An aspartate on a loop, set in a short acidic stretch and next to a phenylalanine, is the most distinctive residue of this site on a bacterial thioesterase. A series of nanobody variants was ranked against it, each made from the current lead. All structures and outcomes here come from computational prediction, and none was checked by experiment.

Target sequence: MPLVWGWCYNVYMTFEVINNPEFLRHSGFTQSEFKQLDALYLRAAAAKVLNYRSVECDFDEGVVSYTYHIAETQPPYLRFVISKTGPRTIMYELFQAKKGRIAKSGVFSRVVQRLQEEIEQLL

Starting nanobody: EVQLVESGGGLVQAGGSLRLFCAASGFTLSTADTAWLRQAPGKRREWVAMISRRGRKFYADSVKDRFTISRDNAKNTVSLQMNSLKPEDTAIYFCAARISIPSRLKPFTRHWGQGTQVTVSS

Computed backbone of the complex, before any changes:
């Protein structure tokens, strides 16, 4: 598990997430969600437009985020947040460095579509 | 001034035990999420264990059932009890804290110490 605590971590952590069922139960990501966010990172990294990622988990608040950085030393550029706001309620949000929140929905695909659009503008 | 200082590292034979301590000053650990990470030579830093503000504990699979993280609020310390040590546990161990997480928008304030060496001989 690399529940990545706001530390700057690389793709090595994704193997622990994928292969650790206990982490998945606590992380707030489904395996499918994590794979989609990670795939967008790998595209951006191959194009050298976003070269670092991190995962942050707040287990007390039921919040997890996948954060994209232009470089390891730079502040977050895009942050995808999953929040468990109730027993059956999950909210997805996307934040961009200068604009703040640019998407919010209870439907993962709508927010990840906006994330994909933001990343494609950099490509 | 926020500081984290690790101690308790050393040389131990395989199968042995060590207890690491992380002492915090400048903030209260009960208001922070605290983690232990380690870095072996030639490898990237990896997460080992975490204790949340509310005391929930989480462990990497490689150390689960051998390591126990604990917090002593009166002493403002977090400790890592490491049992059944293996040579692959050899690394520099770092304490790290994430102070206050008020919202999804606000960046976490993160601090870490200088590390303490743990060497497990076979």
């Amino acid at each position: 598990m690399p529940l990545v605590w706001g530390w700057c971590y690389n793709v090595y952590m994704t193997f622990e997430v994928i292969n650790n069922p206990e982490f998945l139960r606590h992380s707030g990501f489904t395996q499918s969600e994590f794979k989609q966010l990670d795939a967008l990172y790998l595209r951006a990294a191959a194009a050298k437009v976003l070269n670092y990622r991190s995962v942050e988990c707040d287990f007390d608040e039921g919040v997890v985020s996948y954060t994209y950085h232009i470089a390891e030393t730079q502040p977050p550029y895009l942050r995808f947040v999953i929040s468990k706001t109730g027993p059956r309620t999950i909210m997805y949000e996307l934040f961009q460095a200068k604009k703040g929140r640019i998407a919010k929905s209870g439907v993962f695909s709508r927010v990840v579509q906006r994330l994909q659009e933001e990343i494609e503008q950099l490509l | 001034e926020v500081q984290l200082v690790e101690s308790g590292g050393g040389l131990v034979q395989a199968g042995g035990s060590l207890r690491l301590f992380c002492a915090a000053s400048g903030f209260t650990l009960s208001t922070a999420d605290t983690a232990w990470l380690r870095q072996a030579p030639g490898k990237r830093r990896e997460w080992v264990a975490m204790i949340s503000r509310r005391g929930r504990k989480f462990y990497a699979d490689s150390v689960k059932d051998r390591f126990t993280i604990s917090r002593d609020n009166a002493k403002n310390t977090v400790s890592l009890q490491m049992n059944s040590l293996k040579p692959e546990d050899t690394a520099i161990y770092f304490c790290a804290a994430r102070i206050s997480i008020p919202s999804r928008l606000k960046p976490f304030t993160r601090h870490w110490g200088q590390g303490t060496q743990v060497t497990v001989s076979s």

Numbering runs sequentially along each chain, without an antibody scheme. In the starting model, CDR2 met that aspartate, target D60, and its neighbours D58, F59 and E61, while CDR3 reached target E56, C57, E93 and F95.

The first step, R98->E in CDR3, was predicted to weaken binding. The arginine had hydrogen-bonded to the backbone of target C57, and the variant could not be placed reliably. Glutamate cannot donate that bond and was probably repelled by the flanking acids.

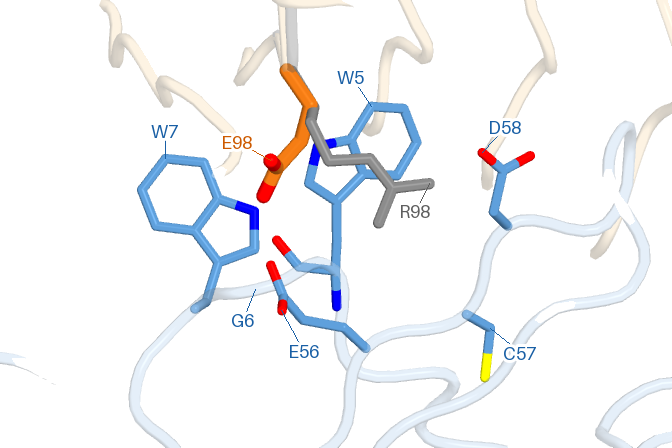
R98->E laid onto the earlier pose, with the old side chain gray, the new one orange and target residues, including E56, C57 and D58, blue. Here and below, any dashes link polar atoms that lie close in one sampled model; the text counts only contacts that most of the models share.

In CDR1, T34->I was expected to leave affinity about the same. The pose shifted, but neither side chain kept a consistent contact with the target.

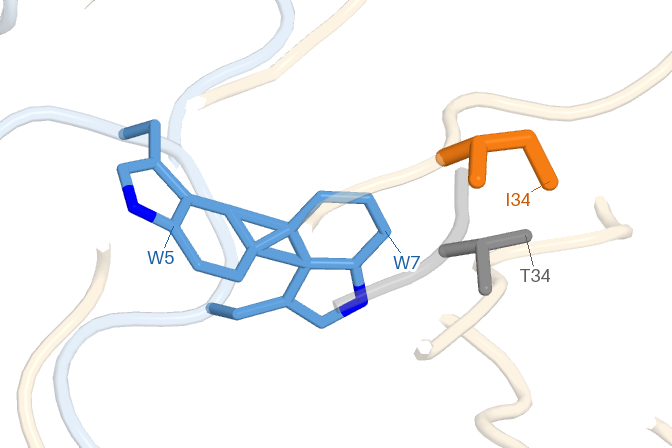
T34->I with target W5 and W7.

Predicted binding was also little changed by R54->N in CDR2. The salt bridge to target E61 disappeared, but asparagine still packed against target D60 and hydrogen-bonded to it, suggesting that the charge here was dispensable.

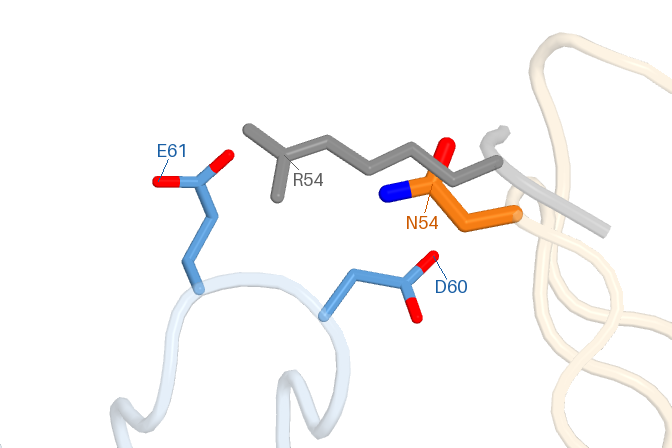
R54->N beside target D60 and E61.

S52->N, in the same loop, was expected to reduce affinity. Serine had hydrogen-bonded to target D60, whereas the variant had no dependable pose. The longer amide may not have fitted where a small hydroxyl did.

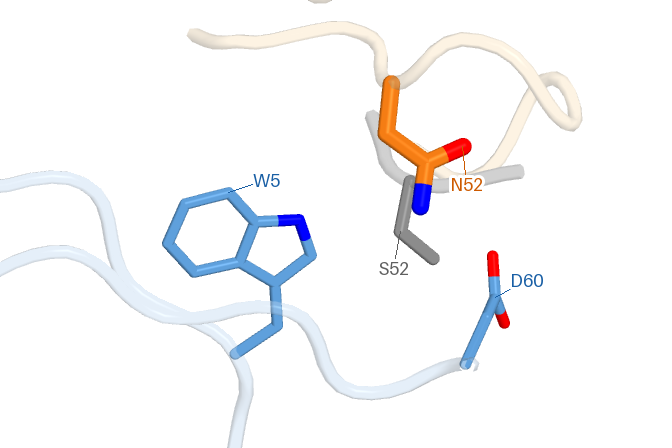
S52->N with target W5 and D60.

The CDR1 mutation D33->W was predicted to weaken binding. It removed a negative charge lying near target D58 and D60, yet no convincing complex emerged. The bulk of the indole may have outweighed any relief from repulsion.

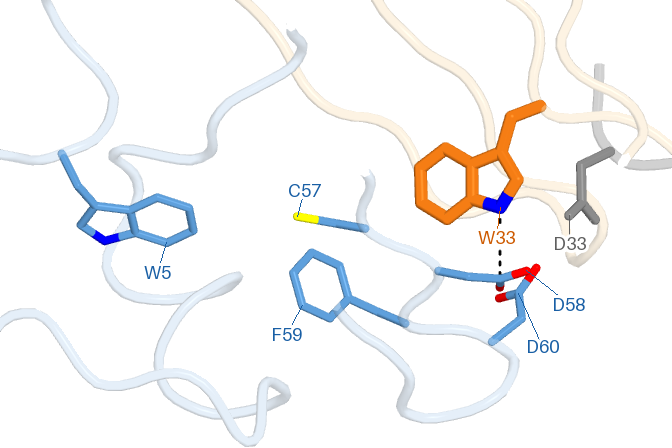
D33->W with target D58, F59 and D60.

With A97->Y in CDR3, expected affinity stayed about level. Neither residue engaged the target steadily, and although the pose moved and binder R104 lost its hydrogen bond to target S83, there was no evident cost.

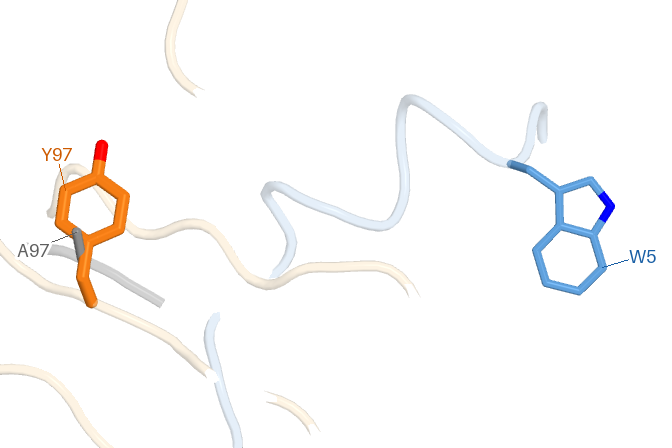
A97->Y with target W5.

Back in CDR2, R54->H was predicted to weaken binding. Arginine's contacts with target D60 and E61 gave way to an uncertain placement. Since neutral asparagine had been tolerated, the ring's shape was a likelier cause than the lost charge.

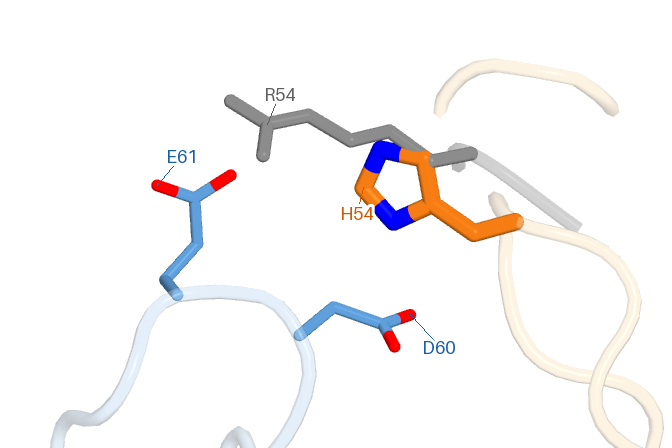
R54->H beside target D60 and E61.

R56->T, also in CDR2, made no appreciable difference to predicted binding. Arginine had hydrogen-bonded to target H26 and the backbone of target F59, while threonine only grazed target D60. The shifted pose also lost the bond from binder R104 to target S83. The contacts did not explain why these losses were tolerated.

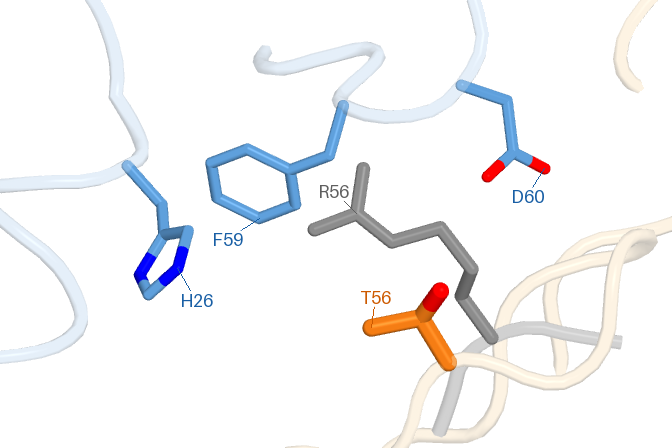
R56->T with target H26, F59 and D60.

Reversing a CDR2 charge with R53->E was expected to reduce affinity. Arginine had formed salt bridges with target D58, D60 and E61. The variant found no reliable pose, plausibly because it brought another carboxylate to that acidic cluster.

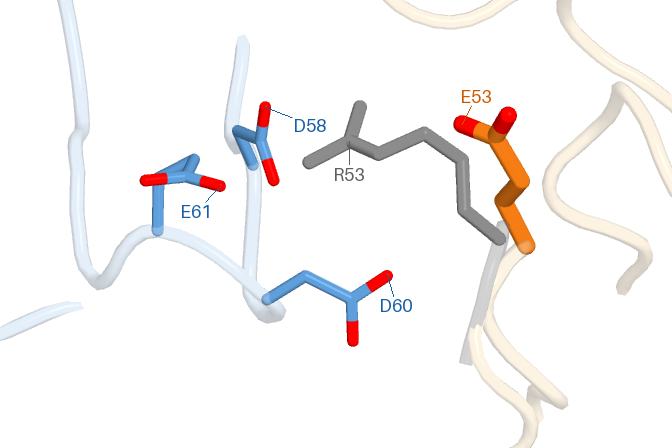
R53->E with target D58, D60 and E61.

R98->M was predicted to weaken binding as well. Methionine's side chain cannot donate the hydrogen bond to the backbone of target C57, and the placement was again uncertain. Together with the glutamate result, this suggested a need for arginine's charged, hydrogen-bonding tip. The starting design remained the current lead.

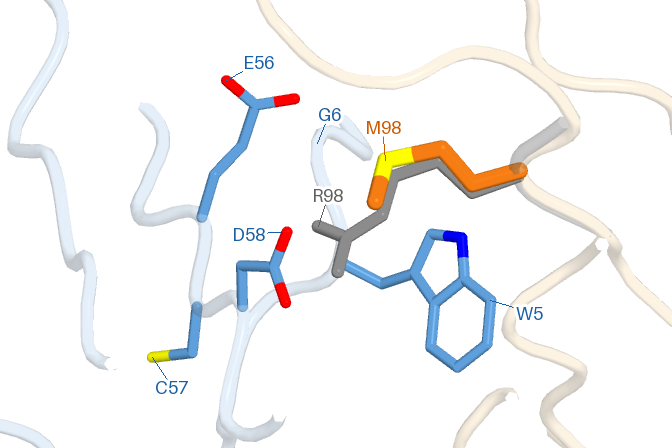
R98->M laid onto the earlier pose, with target E56, C57 and D58.

S100->K in CDR3 was expected to enhance affinity greatly, and the variant became the current lead. Serine had made no lasting contact, whereas lysine formed a salt bridge with target D58, probably because it had both the reach and the complementary charge. As the pose shifted, binder L105 gained packing against target P76 and A97, while binder R104 lost its bond to target S83.

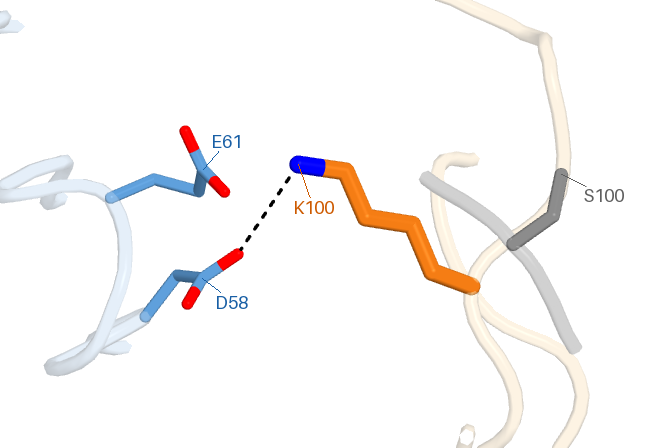
S100->K with target D58 and E61.

On that background, D33->I was predicted to weaken binding sharply. Isoleucine replaced the like-charge pairing with packing against target W7 and D58, and binder W47 and R53 gained contacts with target M13 and E61, respectively. However, binder R98 lost its bond to target C57, and binder D61 approached the similarly charged target E16. The rearrangement may have cost more than the local packing returned.

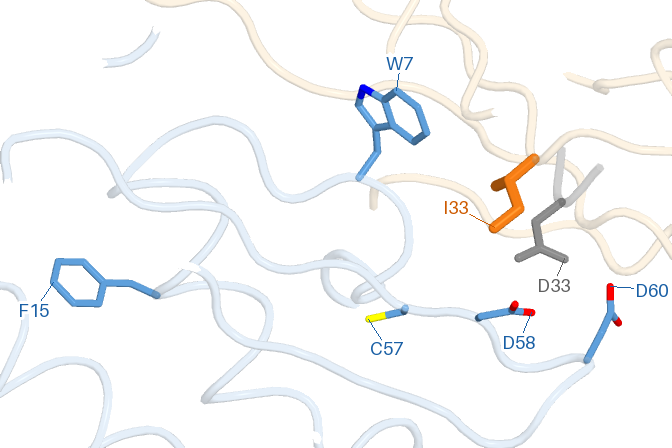
D33->I with target W7, F15, D58 and D60.

Affinity was expected to fall with P107->V in CDR3. In the current lead, proline rested against target R79, which valine hardly reached. Binder R104 lost its contacts with target R79, E93 and F95, and binder K106 took over the first two. Proline's rigidity may have held the loop in register.

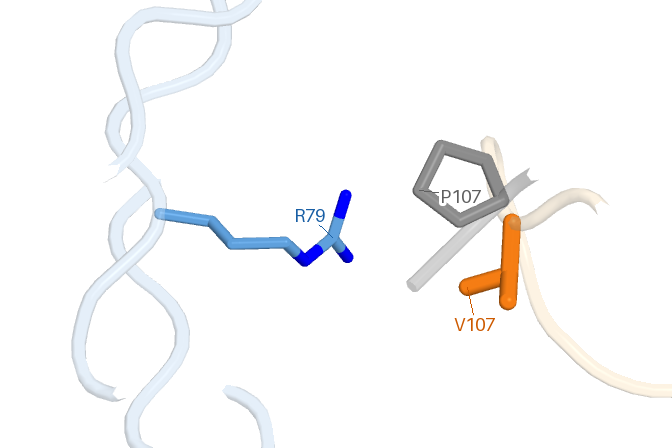
P107->V beside target R79.

The neighbouring mutation K106->N was predicted to strengthen binding and was carried forward with S100->K. Both side chains lay against target P76, so the local contact did not explain the gain. The pose shifted and binder framework residue W112 gained packing on target T14, which hinted at an indirect benefit.

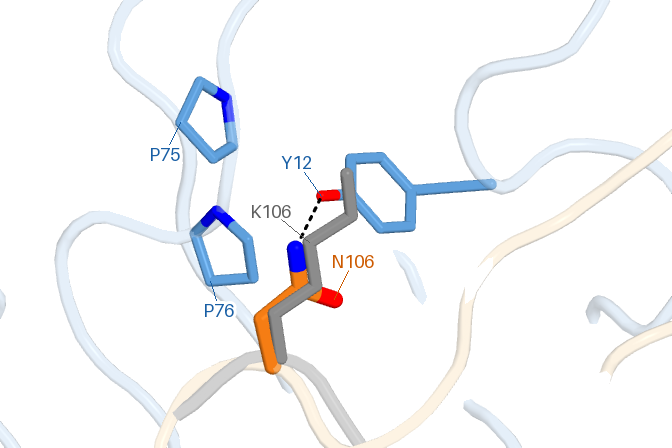
K106->N with target Y12, P75 and P76.

S52->T left expected affinity essentially unchanged and was not kept. Threonine retained the hydrogen bond to target D60 and added packing there, while binder D33 lost touch with target F15. Set beside the asparagine result, this pointed to a preference for a short side chain bearing a hydroxyl.

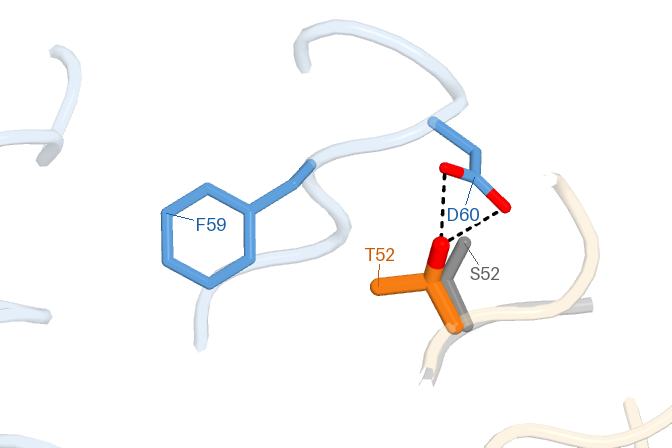
S52->T beside target F59 and D60.

Nor did R104->K in CDR3 noticeably alter predicted binding. Lysine kept the backbone hydrogen bond to target R79 and the packing on target F95, but not the salt bridge to target E93, which therefore seemed optional. Packing of binder M50 on target F23 and binder W112 on target T14 also lapsed. The current lead kept its arginine.

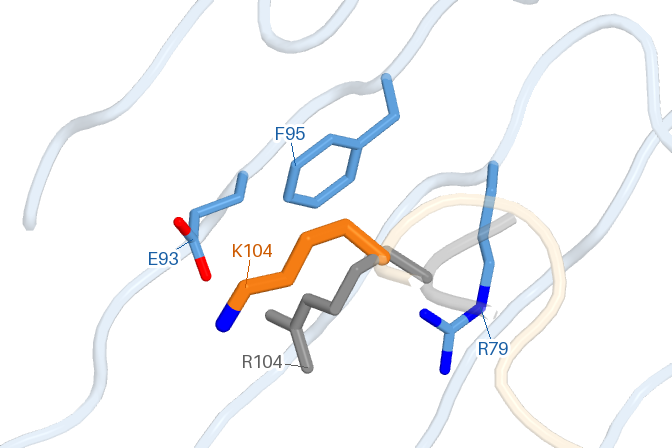
R104->K with target R79, E93 and F95.

R98->W was expected to reduce affinity substantially. In the current lead, arginine packed against target F15, paired with target E56 and hydrogen-bonded to the backbone of target C57. Tryptophan merely brushed E56, and binder D33, A35 and M50 all came away from F15. The rigid, uncharged ring probably disturbed both the polar contacts and the surrounding packing.

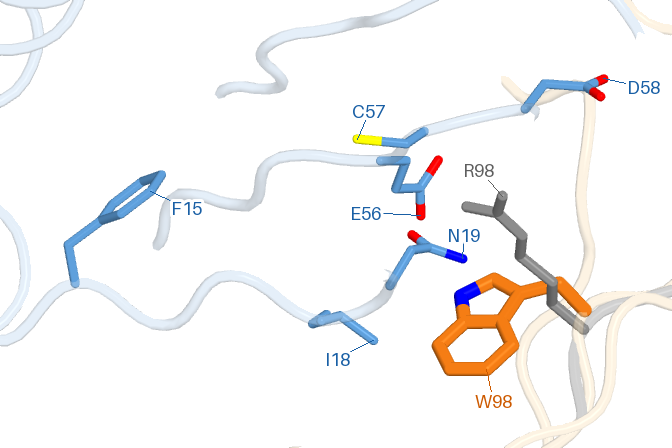
R98->W with target F15, E56 and C57.

R110->Y in CDR3 was predicted to weaken binding. A salt bridge to target E56 and packing on target Y12 were exchanged for a hydrogen bond to E56 and packing on target W7. Binder R98 also lost its salt bridge to E56, and binder D33 and A96 parted from target F15 and T14, respectively. A neutral hydroxyl appeared to be a poor substitute for positive charge here.

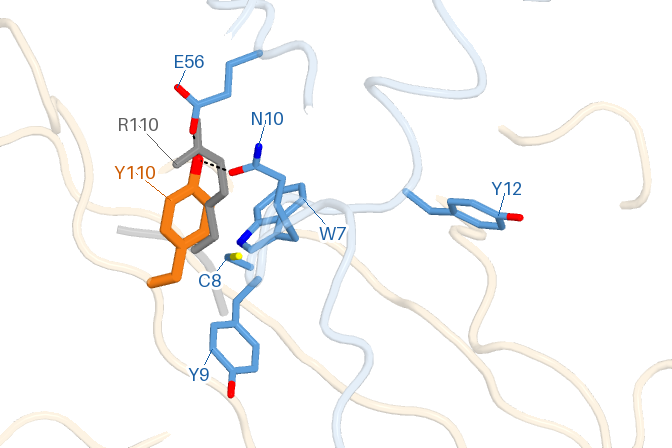
R110->Y with target W7, Y12 and E56.

The best design overall was S100->K + K106->N. It was predicted to bind far more strongly than the start, although confidence in its modelled interface was only moderate.

Final nanobody: EVQLVESGGGLVQAGGSLRLFCAASGFTLSTADTAWLRQAPGKRREWVAMISRRGRKFYADSVKDRFTISRDNAKNTVSLQMNSLKPEDTAIYFCAARIKIPSRLNPFTRHWGQGTQVTVSS

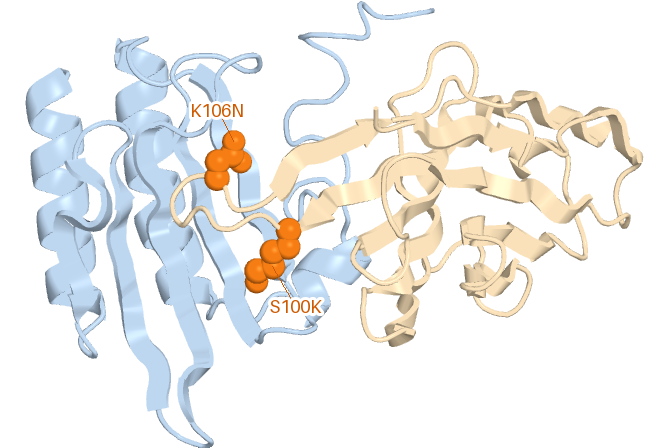
The final complex, with the target pale blue, the binder pale orange and the side chains of S100->K + K106->N as orange spheres.

Overall, the predictions favored long, positive side chains facing the target's acidic stretch: binder R53 at target D58 and D60, binder K100 at D58, and binder R98 and R110 at target E56. Beside target D60 they preferred serine or threonine at binder position 52, and arginine or asparagine at 54. Within CDR3 they favored asparagine at 106 and proline at 107, and accepted arginine or lysine at 104. The final model also placed binder M50 and F58 against target F23 and F59, and binder L105 against target P76 and F95, though no mutation tested those hydrophobic residues. The predictions argued against acids at binder 53 or 98, neutral replacements at 98 or 110, and histidine at 54. They also disfavored tryptophan or isoleucine in place of binder D33, however awkward its charge looked beside the target's aspartates.